A binder at this site on a flavodoxin family protein from a Synergistaceae bacterium faces a mixed chemical problem. The edge of a strand offers backbone groups for hydrogen bonding, while the surface around it combines nonpolar side chains with charged ones that are costly to strip of water.

The target sequence is: MKGTTVLFGSPRRGGNSESLAEAFLRGAGEKAGEIFRFHLEEPNAISGCMDCRQCWTGGKPCVLDDSMREIYEALRRSELILFVSPLYWYTWSGQIKLAIDRFLPFVSENALYTLKGKKSILFSTAGDTDPDCFDGLRFAYRASCELLGLESLLELLAHGIYRRGDIDGTEWLDRAERFGKSL

The starting binder is a nanobody (VHH): QVQLVESGGGLVQAGGSLRLSCAASRRIDSLEVMAWFRQAPGKEREFVAKISSYRDRTTYGDSVKGRFTISRDKGKNTVYLQMDSLKPEDTAVYYCAAGDIPTTFTEPEVFDYWGQGTQVTVSS

Backbone model:
């Protein structure tokens, strides 16, 4: 990979979902290329998409002048996109969902920019012990990948992870690292 | 835990056919991926074929593409490898593998469950 963009949707640093993604990146090493990390809880929050559709007729991905500009540039330079989110209310965290909503420039018959042919991975954690708790998130992720033309390489969805740090020492981190080595 | 048991290996003449079977102790529609690997003496384990629970998508190794077909029968809880136009270089122990994680990776290390293997010998 020439580059990898990582979108961290956890509301806090050092969370369980972040640990999954970092274990994968440790295993991948140089195979992941240049790593662009975005922690979406930070004070320069991304505004929600206004559905103005100016991204389809303008000379740039979006008319809004915020931190999403750096994400758009990282996405252009990346062959791999990591979506990293805890499971909140059976779906994406609010933080990552704001960034995902801003992907409008990459869709439609009039789109000026594309993610088609890029690869993606989903990392998530949930306190619920029933793995079916991820059904809603998996549907949203897969439908979004299809719409964007992304090839999903992996969905690593760690259930039964309640408190910060609970993923440490689990087989989930070992699995993530092994998948990283396989990149 | 999932247990996988291969059968259907044996000796066959070059140009012939064999069908391998892999019976699973857990429902195969609950497994995200199932695959066949093979290992010839003195060589590393090689990816042969994979079938995903997502729309029964299949993937084949370059050396077997067009000659081998992976399929499954949910009613019999079994995954098959139909091997046609067999060559002496197809001689190997064939392993069934499975995993719970949706992935396009084909390295052996990413599969959670493995069978004991069945010998296929193709004579010239």
């Amino acid at each position: 990979m020439k580059g990898t963009t990582v979108l961290f949707g956890s509301p806090r640093r050092g969370g369980n979902s972040e640990s999954l993604a970092e274990a994968f990146l440790r295993g991948a090493g140089e195979k992941a290329g240049e790593i662009f990390r975005f922690h979406l809880e930070e004070p320069n929050a991304i505004s929600g998409c206004m559905d103005c559709r100016q991204c389809w007729t303008g000379g740039k991905p979006c008319v809004l002048d915020d931190s999403m500009r750096e994400i758009y540039e990282a996405l252009r330079r990346s062959e791999l996109i990591l979506f990293v989110s805890p499971l909140y209310w059976y779906t994406w965290s609010g933080q990552i969902k704001l960034a995902i909503d801003r992907f409008l420039p990459f869709v439609s018959e009039n789109a000026l920019y594309t993610l088609k042919g890029k690869k993606s991975i989903l990392f998530s954690t949930a306190g619920d012990t029933d793995p079916d708790c991820f059904d809603g998130l998996r549907f949203a992720y897969r439908a979004s990948c299809e719409l964007l033309g992304l090839e999903s390489l992996l969905e690593l969805l760690a259930h039964g992870i309640y408190r910060r740090g609970d993923i440490d020492g689990t087989e989930w981190l070992d699995r993530a690292e092994r998948f990283g080595k396989s990149l | 835990q999932v247990q996988l048991v291969e059968s259907g290996g044996g000796l066959v003449q070059a140009g012939g056919s064999l069908r391998l079977s892999c019976a699973a102790s857990r429902r195969i529609d609950s497994l995200e991926v199932m695959a066949w690997f093979r290992q010839a003496p003195g060589k590393e384990r090689e990816f042969v074929a994979k079938i995903s629970s997502y729309r029964d998508r299949t993937t084949y190794g370059d050396s077997v593409k067009g000659r081998f077909t992976i399929s499954r029968d949910k009613g019999k809880n079994t995954v098959y490898l139909q091997m046609d136009s067999l060559k002496p270089e197809d001689t190997a122990v064939y392993y069934c593998a499975a995993g719970d994680i949706p992935t396009t990776f084909t390295e052996p290390e990413v599969f959670d469950y493995w069978g004991q293997g069945t010998q296929v010998t193709v004579s010239s």

All structures and effects on binding described here are a prediction model's estimates, presumably sensible but never measured. Each mutant is made from the best design so far, called the reference, and compared with it.

F105D, in the binder's CDR3, is expected to reduce affinity sharply. In the reference, F105 nestles among target residues F24, L153, F179, S182 and L183. The mutant cannot be placed reliably, so its contacts are unknown, but aspartate presumably gives up the ring's packing and brings a charge to a largely nonpolar patch.

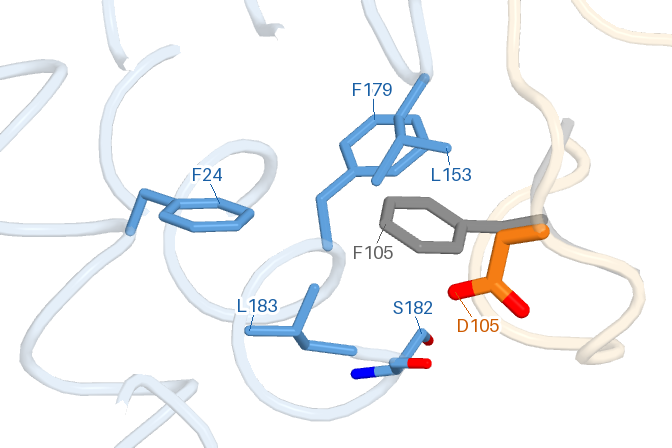
F105D overlaid on the reference pose, with the old side chain in gray, the new one in orange, and target F24, L153, F179, S182 and L183 in blue. Here and below, any dashes link polar atoms that lie close in one sampled model; the text goes by what most predictions agree on, which may be fewer bonds.

E107Y, further along CDR3, scores below the reference. The glutamate rests against target S182, near the end of a helix. A tyrosine ring may be too bulky there, although the mutant's pose is too uncertain to show it.

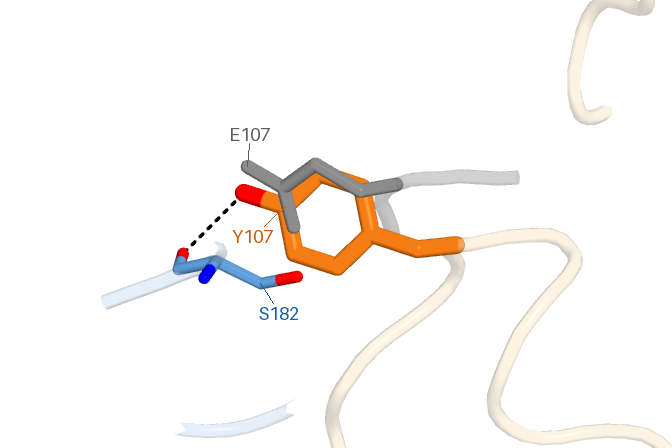
E107Y beside target S182.

F105Y is disfavored by the calculation. It keeps the ring that lies against target F24, L153, F179, S182 and L183 and adds only a hydroxyl. No dependable pose emerges, but together with the aspartate result, this suggests a patch that tolerates polar groups poorly.

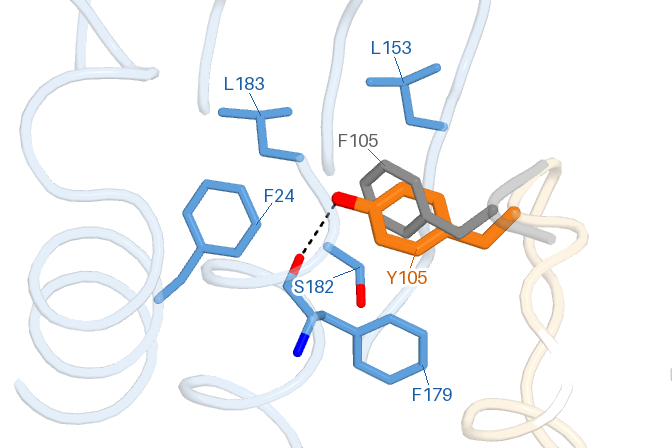
F105Y with target F24, L153, F179, S182 and L183.

The CDR3 pair T104S and E107F is expected to hurt. In the reference, T104 touches target L153 and forms a backbone-to-backbone hydrogen bond with it, while E107 meets target S182. Serine removes a methyl group, and phenylalanine replaces a charge with a large ring. The new contacts are uncertain, and either mutation could be responsible.

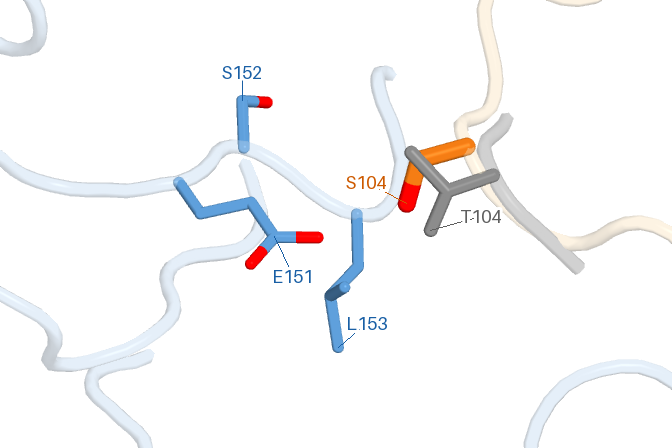
T104S near target E151, S152 and L153.

With T104V, the modelled interface deteriorates. Valine has nearly the shape of threonine and could in principle keep the backbone bond to target L153, yet the model finds no convincing placement. The threonine hydroxyl may help organize the loop, though the reference contacts do not explain the loss.

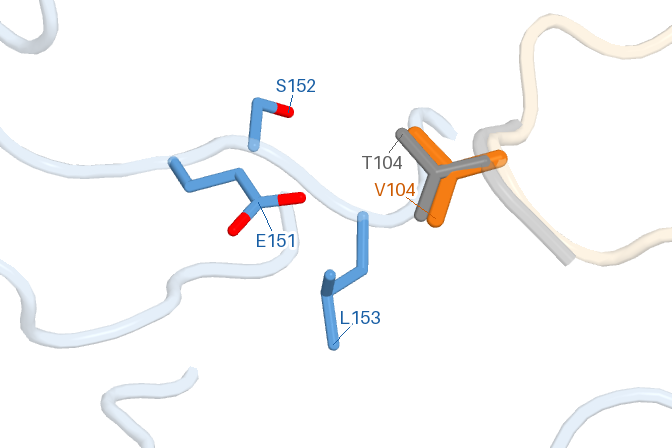
T104V near target E151, S152 and L153.

E32Q, in CDR1, is expected to reduce affinity. E32 forms a salt bridge with target R138, and glutamine keeps its length while removing its charge. Weaker electrostatic attraction is a plausible cause, but the mutant's geometry is unresolved.

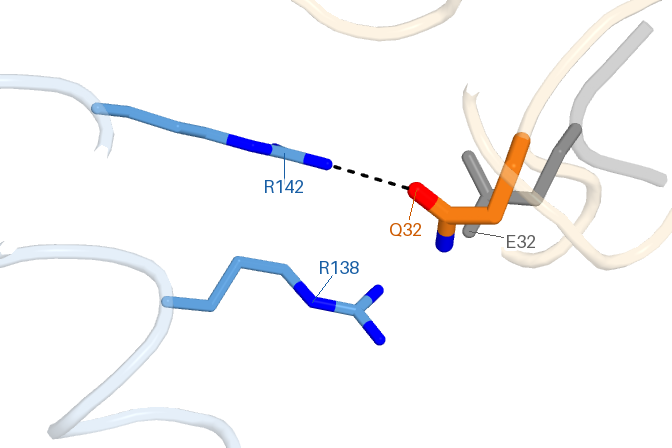
E32Q with target R138 and R142.

I101F, in CDR3, scores far below the reference. The isoleucine fits between strand and helix, touching target L156, R175 and F179. The mutant has no trustworthy pose; a wide, rigid ring may simply not fit the space that a branched aliphatic chain occupies.

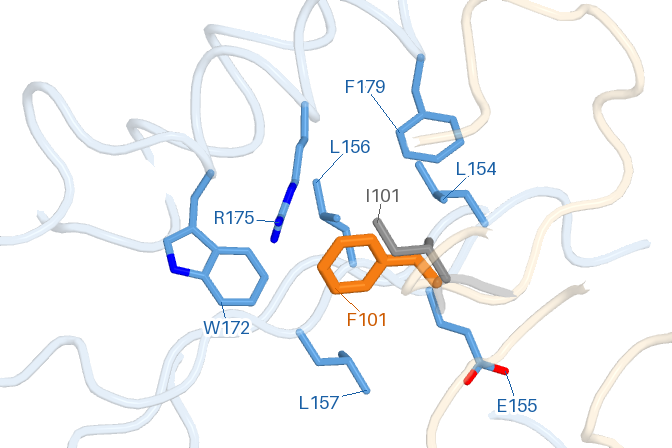
I101F among target L154, E155, L156, L157, W172, R175 and F179.

The calculation strongly disfavors T103P. This CDR3 threonine hydrogen-bonds to the backbone of target L153 and leans on target F179. Proline has neither a hydroxyl nor a backbone NH, and it restricts the shape of the chain. It probably disrupts the loop's fit along the strand, though the resulting arrangement cannot be assigned.

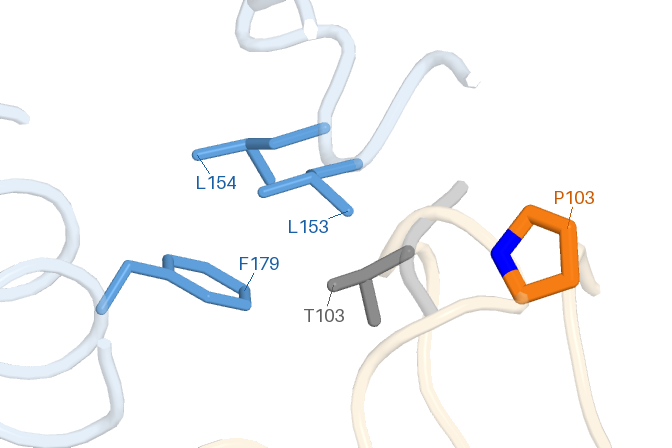
T103P overlaid on the reference pose, with target L153, L154 and F179.

I101A is expected to hurt. Alanine is probably too short to reproduce the isoleucine's contacts with target L156, R175 and F179, although its placement is uncertain. Since both a larger and a smaller side chain lose ground, size appears to matter here as well as nonpolar character.

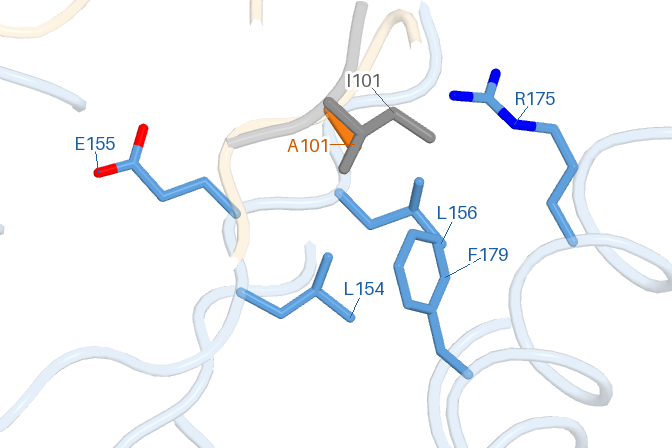
I101A with target L154, E155, L156, R175 and F179.

E107T with E109D, both in CDR3, scores about level with the reference. T107 keeps the contact with target S182 and adds a hydrogen bond to it, while binder residue 109 only grazes target R178 in either form. The mutations may be neutral individually or may offset each other. The starting design remains the reference.

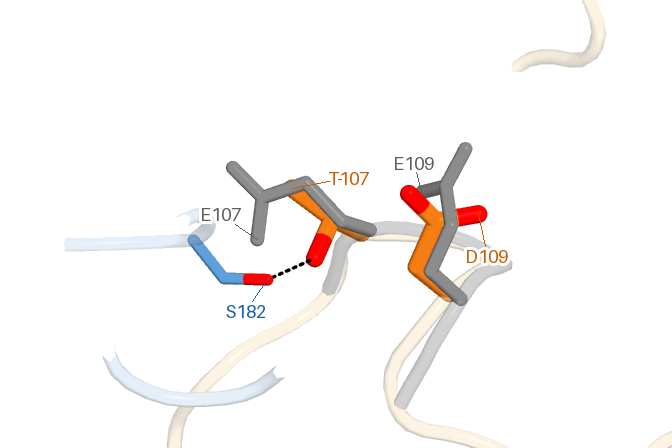
The E107T and E109D mutant, with target S182.

G99I, near the start of CDR3, is expected to enhance affinity greatly. Glycine makes no lasting contact with the target, whereas isoleucine lies against target F179. Polar contacts appear elsewhere too: binder D100 forms a salt bridge with target R175, binder D112 forms one with target R178, and binder E109 gains a backbone hydrogen bond to that same arginine. The larger, less flexible residue probably both covers nonpolar surface and steadies the loop against the helix. This mutant becomes the reference.

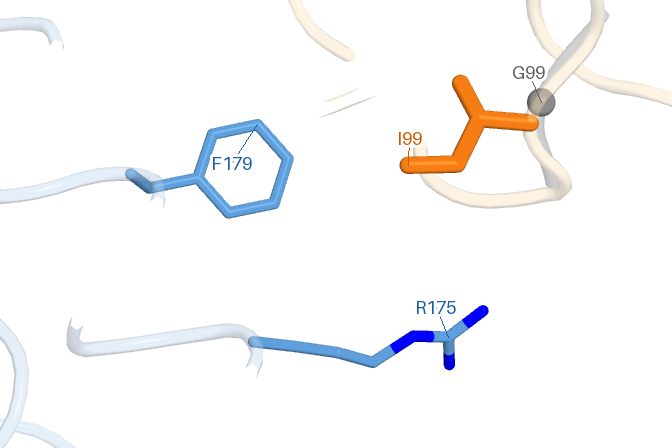
G99I beside target R175 and F179.

Y54S, in CDR2, leaves predicted affinity essentially unchanged. In the reference, the tyrosine lies on target R142 and hydrogen-bonds to target E146, but serine finds no consistent partner. The salt bridges from binder E32 to target R138 and from binder R55 to target E146 also disappear. This flank seems to contribute little, so the earlier cost of E32Q may involve more than its salt bridge. Y54 is retained.

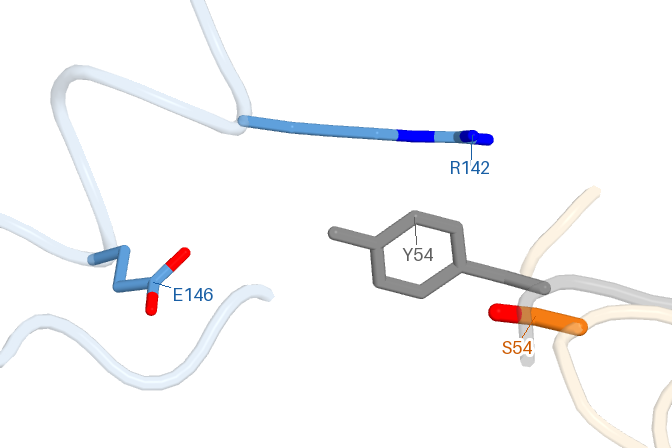
Y54S with target R142 and E146.

E107T, now alone, is favored by the calculation. Threonine stays against target S182 and adds a hydrogen bond that glutamate does not make, suggesting that a short hydroxyl side chain suits this small polar partner. Its earlier neutral showing could reflect either the accompanying E109D or the absence of I99. The reference now carries G99I and E107T.

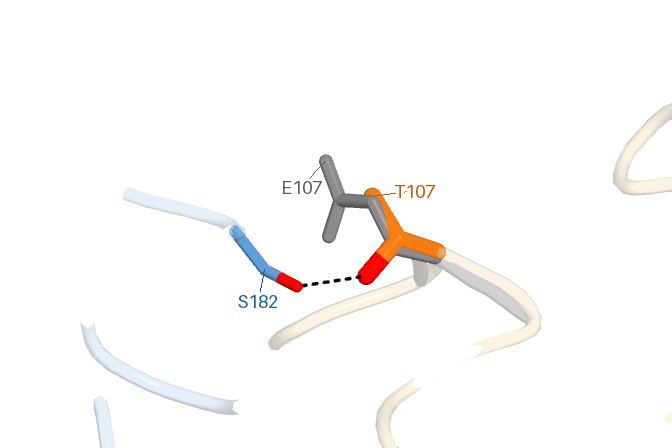
E107T beside target S182.

With R57T in CDR2 and P102N in CDR3, the modelled interface improves. Binder residue 57 has no persistent target contact before or after. N102 preserves the proline's packing and backbone pairing with target E155 and adds a further hydrogen bond to it, while binder I101 loses touch with target L156. The asparagine amide is an appealing explanation, but removing a positive charge may also help against an arginine-rich site, and neither mutation is tested alone. Both pass into the reference.

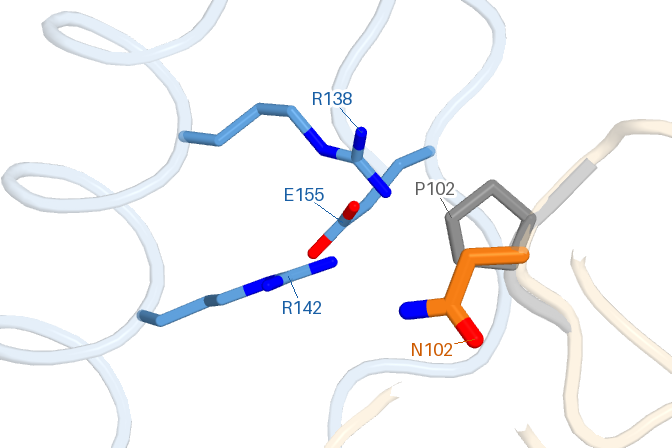
P102N with target R138, R142 and E155.

E109I with D112T, late in CDR3, is expected to reduce affinity substantially. In the reference, E109 makes a backbone hydrogen bond to target R178, and D112 forms salt bridges with target R175 and R178. The model cannot settle on a placement for the mutant. Removing negative charge opposite these arginines is a likely cause, though the effect cannot be divided between the mutations.

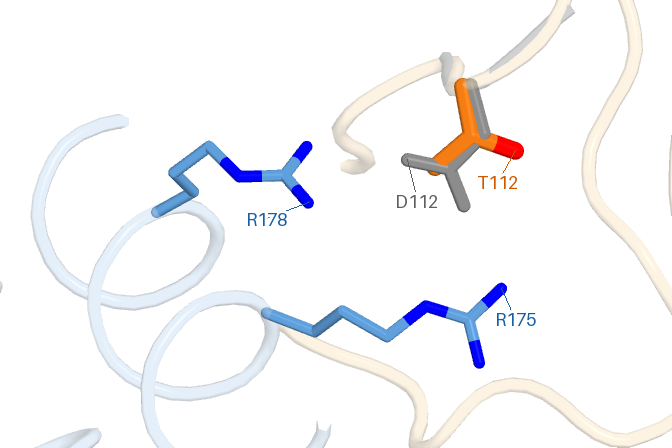
D112T overlaid on the reference pose, with target R175 and R178.

T103F scores below the reference. Phenylalanine still touches target L154 and F179 but loses the hydrogen bond to the backbone of target L153. Neighboring contacts shift as well: binder I101 regains target L156, while binder I99, N102 and F105 lose their packing against target F179, E155 and L183, respectively. As with proline, the missing hydroxyl probably matters, and the ring may also displace the loop.

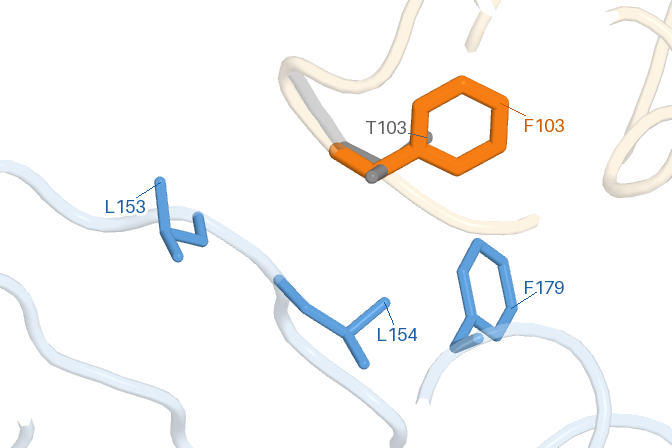
T103F with target L153, L154 and F179.

T107I combined with D112N is strongly disfavored by the calculation. I107 still touches target S182 but no longer hydrogen-bonds to it. N112 makes a hydrogen bond to target R175 in place of the salt bridges to target R175 and R178, and binder E32 loses its bridge to target R138. Both mutants lacking D112 fare very poorly, which points to its charge, although each carries another mutation.

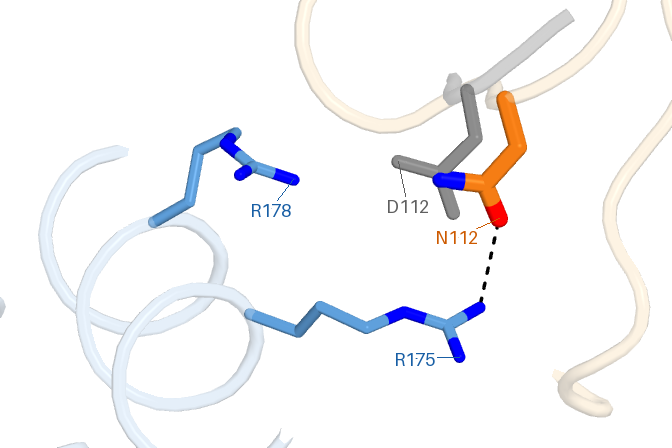
D112N with target R175 and R178.

The best design overall carries R57T, G99I, P102N and E107T. It scores far above the starting nanobody, and its interface is predicted with confidence.

Its sequence is: QVQLVESGGGLVQAGGSLRLSCAASRRIDSLEVMAWFRQAPGKEREFVAKISSYRDTTTYGDSVKGRFTISRDKGKNTVYLQMDSLKPEDTAVYYCAAIDINTTFTTPEVFDYWGQGTQVTVSS

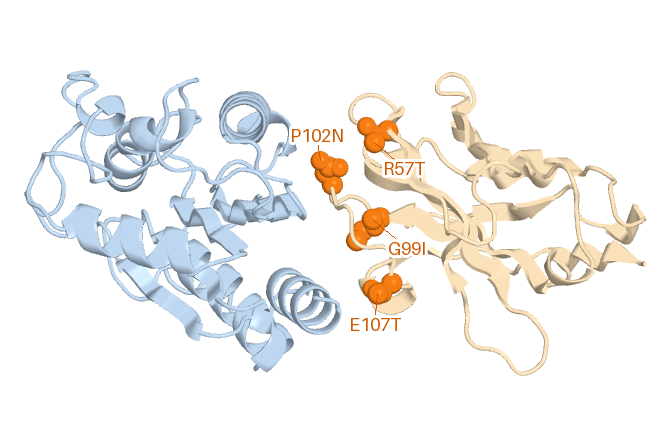
The whole final complex, with the target in pale blue, the binder in pale orange, and side chains that differ from the start as orange spheres.

Against this target, the predictions favor an interface carried by CDR3, with nonpolar side chains gathered around target F179. Binder positions 99 and 101 suit isoleucine and 105 suits phenylalanine, with the unvaried V110 joining them. Along the target's strand edge, binder residues 102 and 104 pair through their backbones with target E155 and L153. Threonine is preferred at binder positions 103 and 104, and at 107, where it bonds to target S182. Asparagine at binder position 102 is favored at least in combination with R57T.

Around this core, the predictions favor acidic binder residues facing target R175 and R178, as D100, E109 and D112 do. They also prefer glutamate to glutamine at binder position 32, while Y54 appears dispensable. They argue against polar groups at 105, a much larger or smaller side chain at 101, proline or a bulky ring at 103, aromatic residues at 107, and combinations that remove the charge at 112.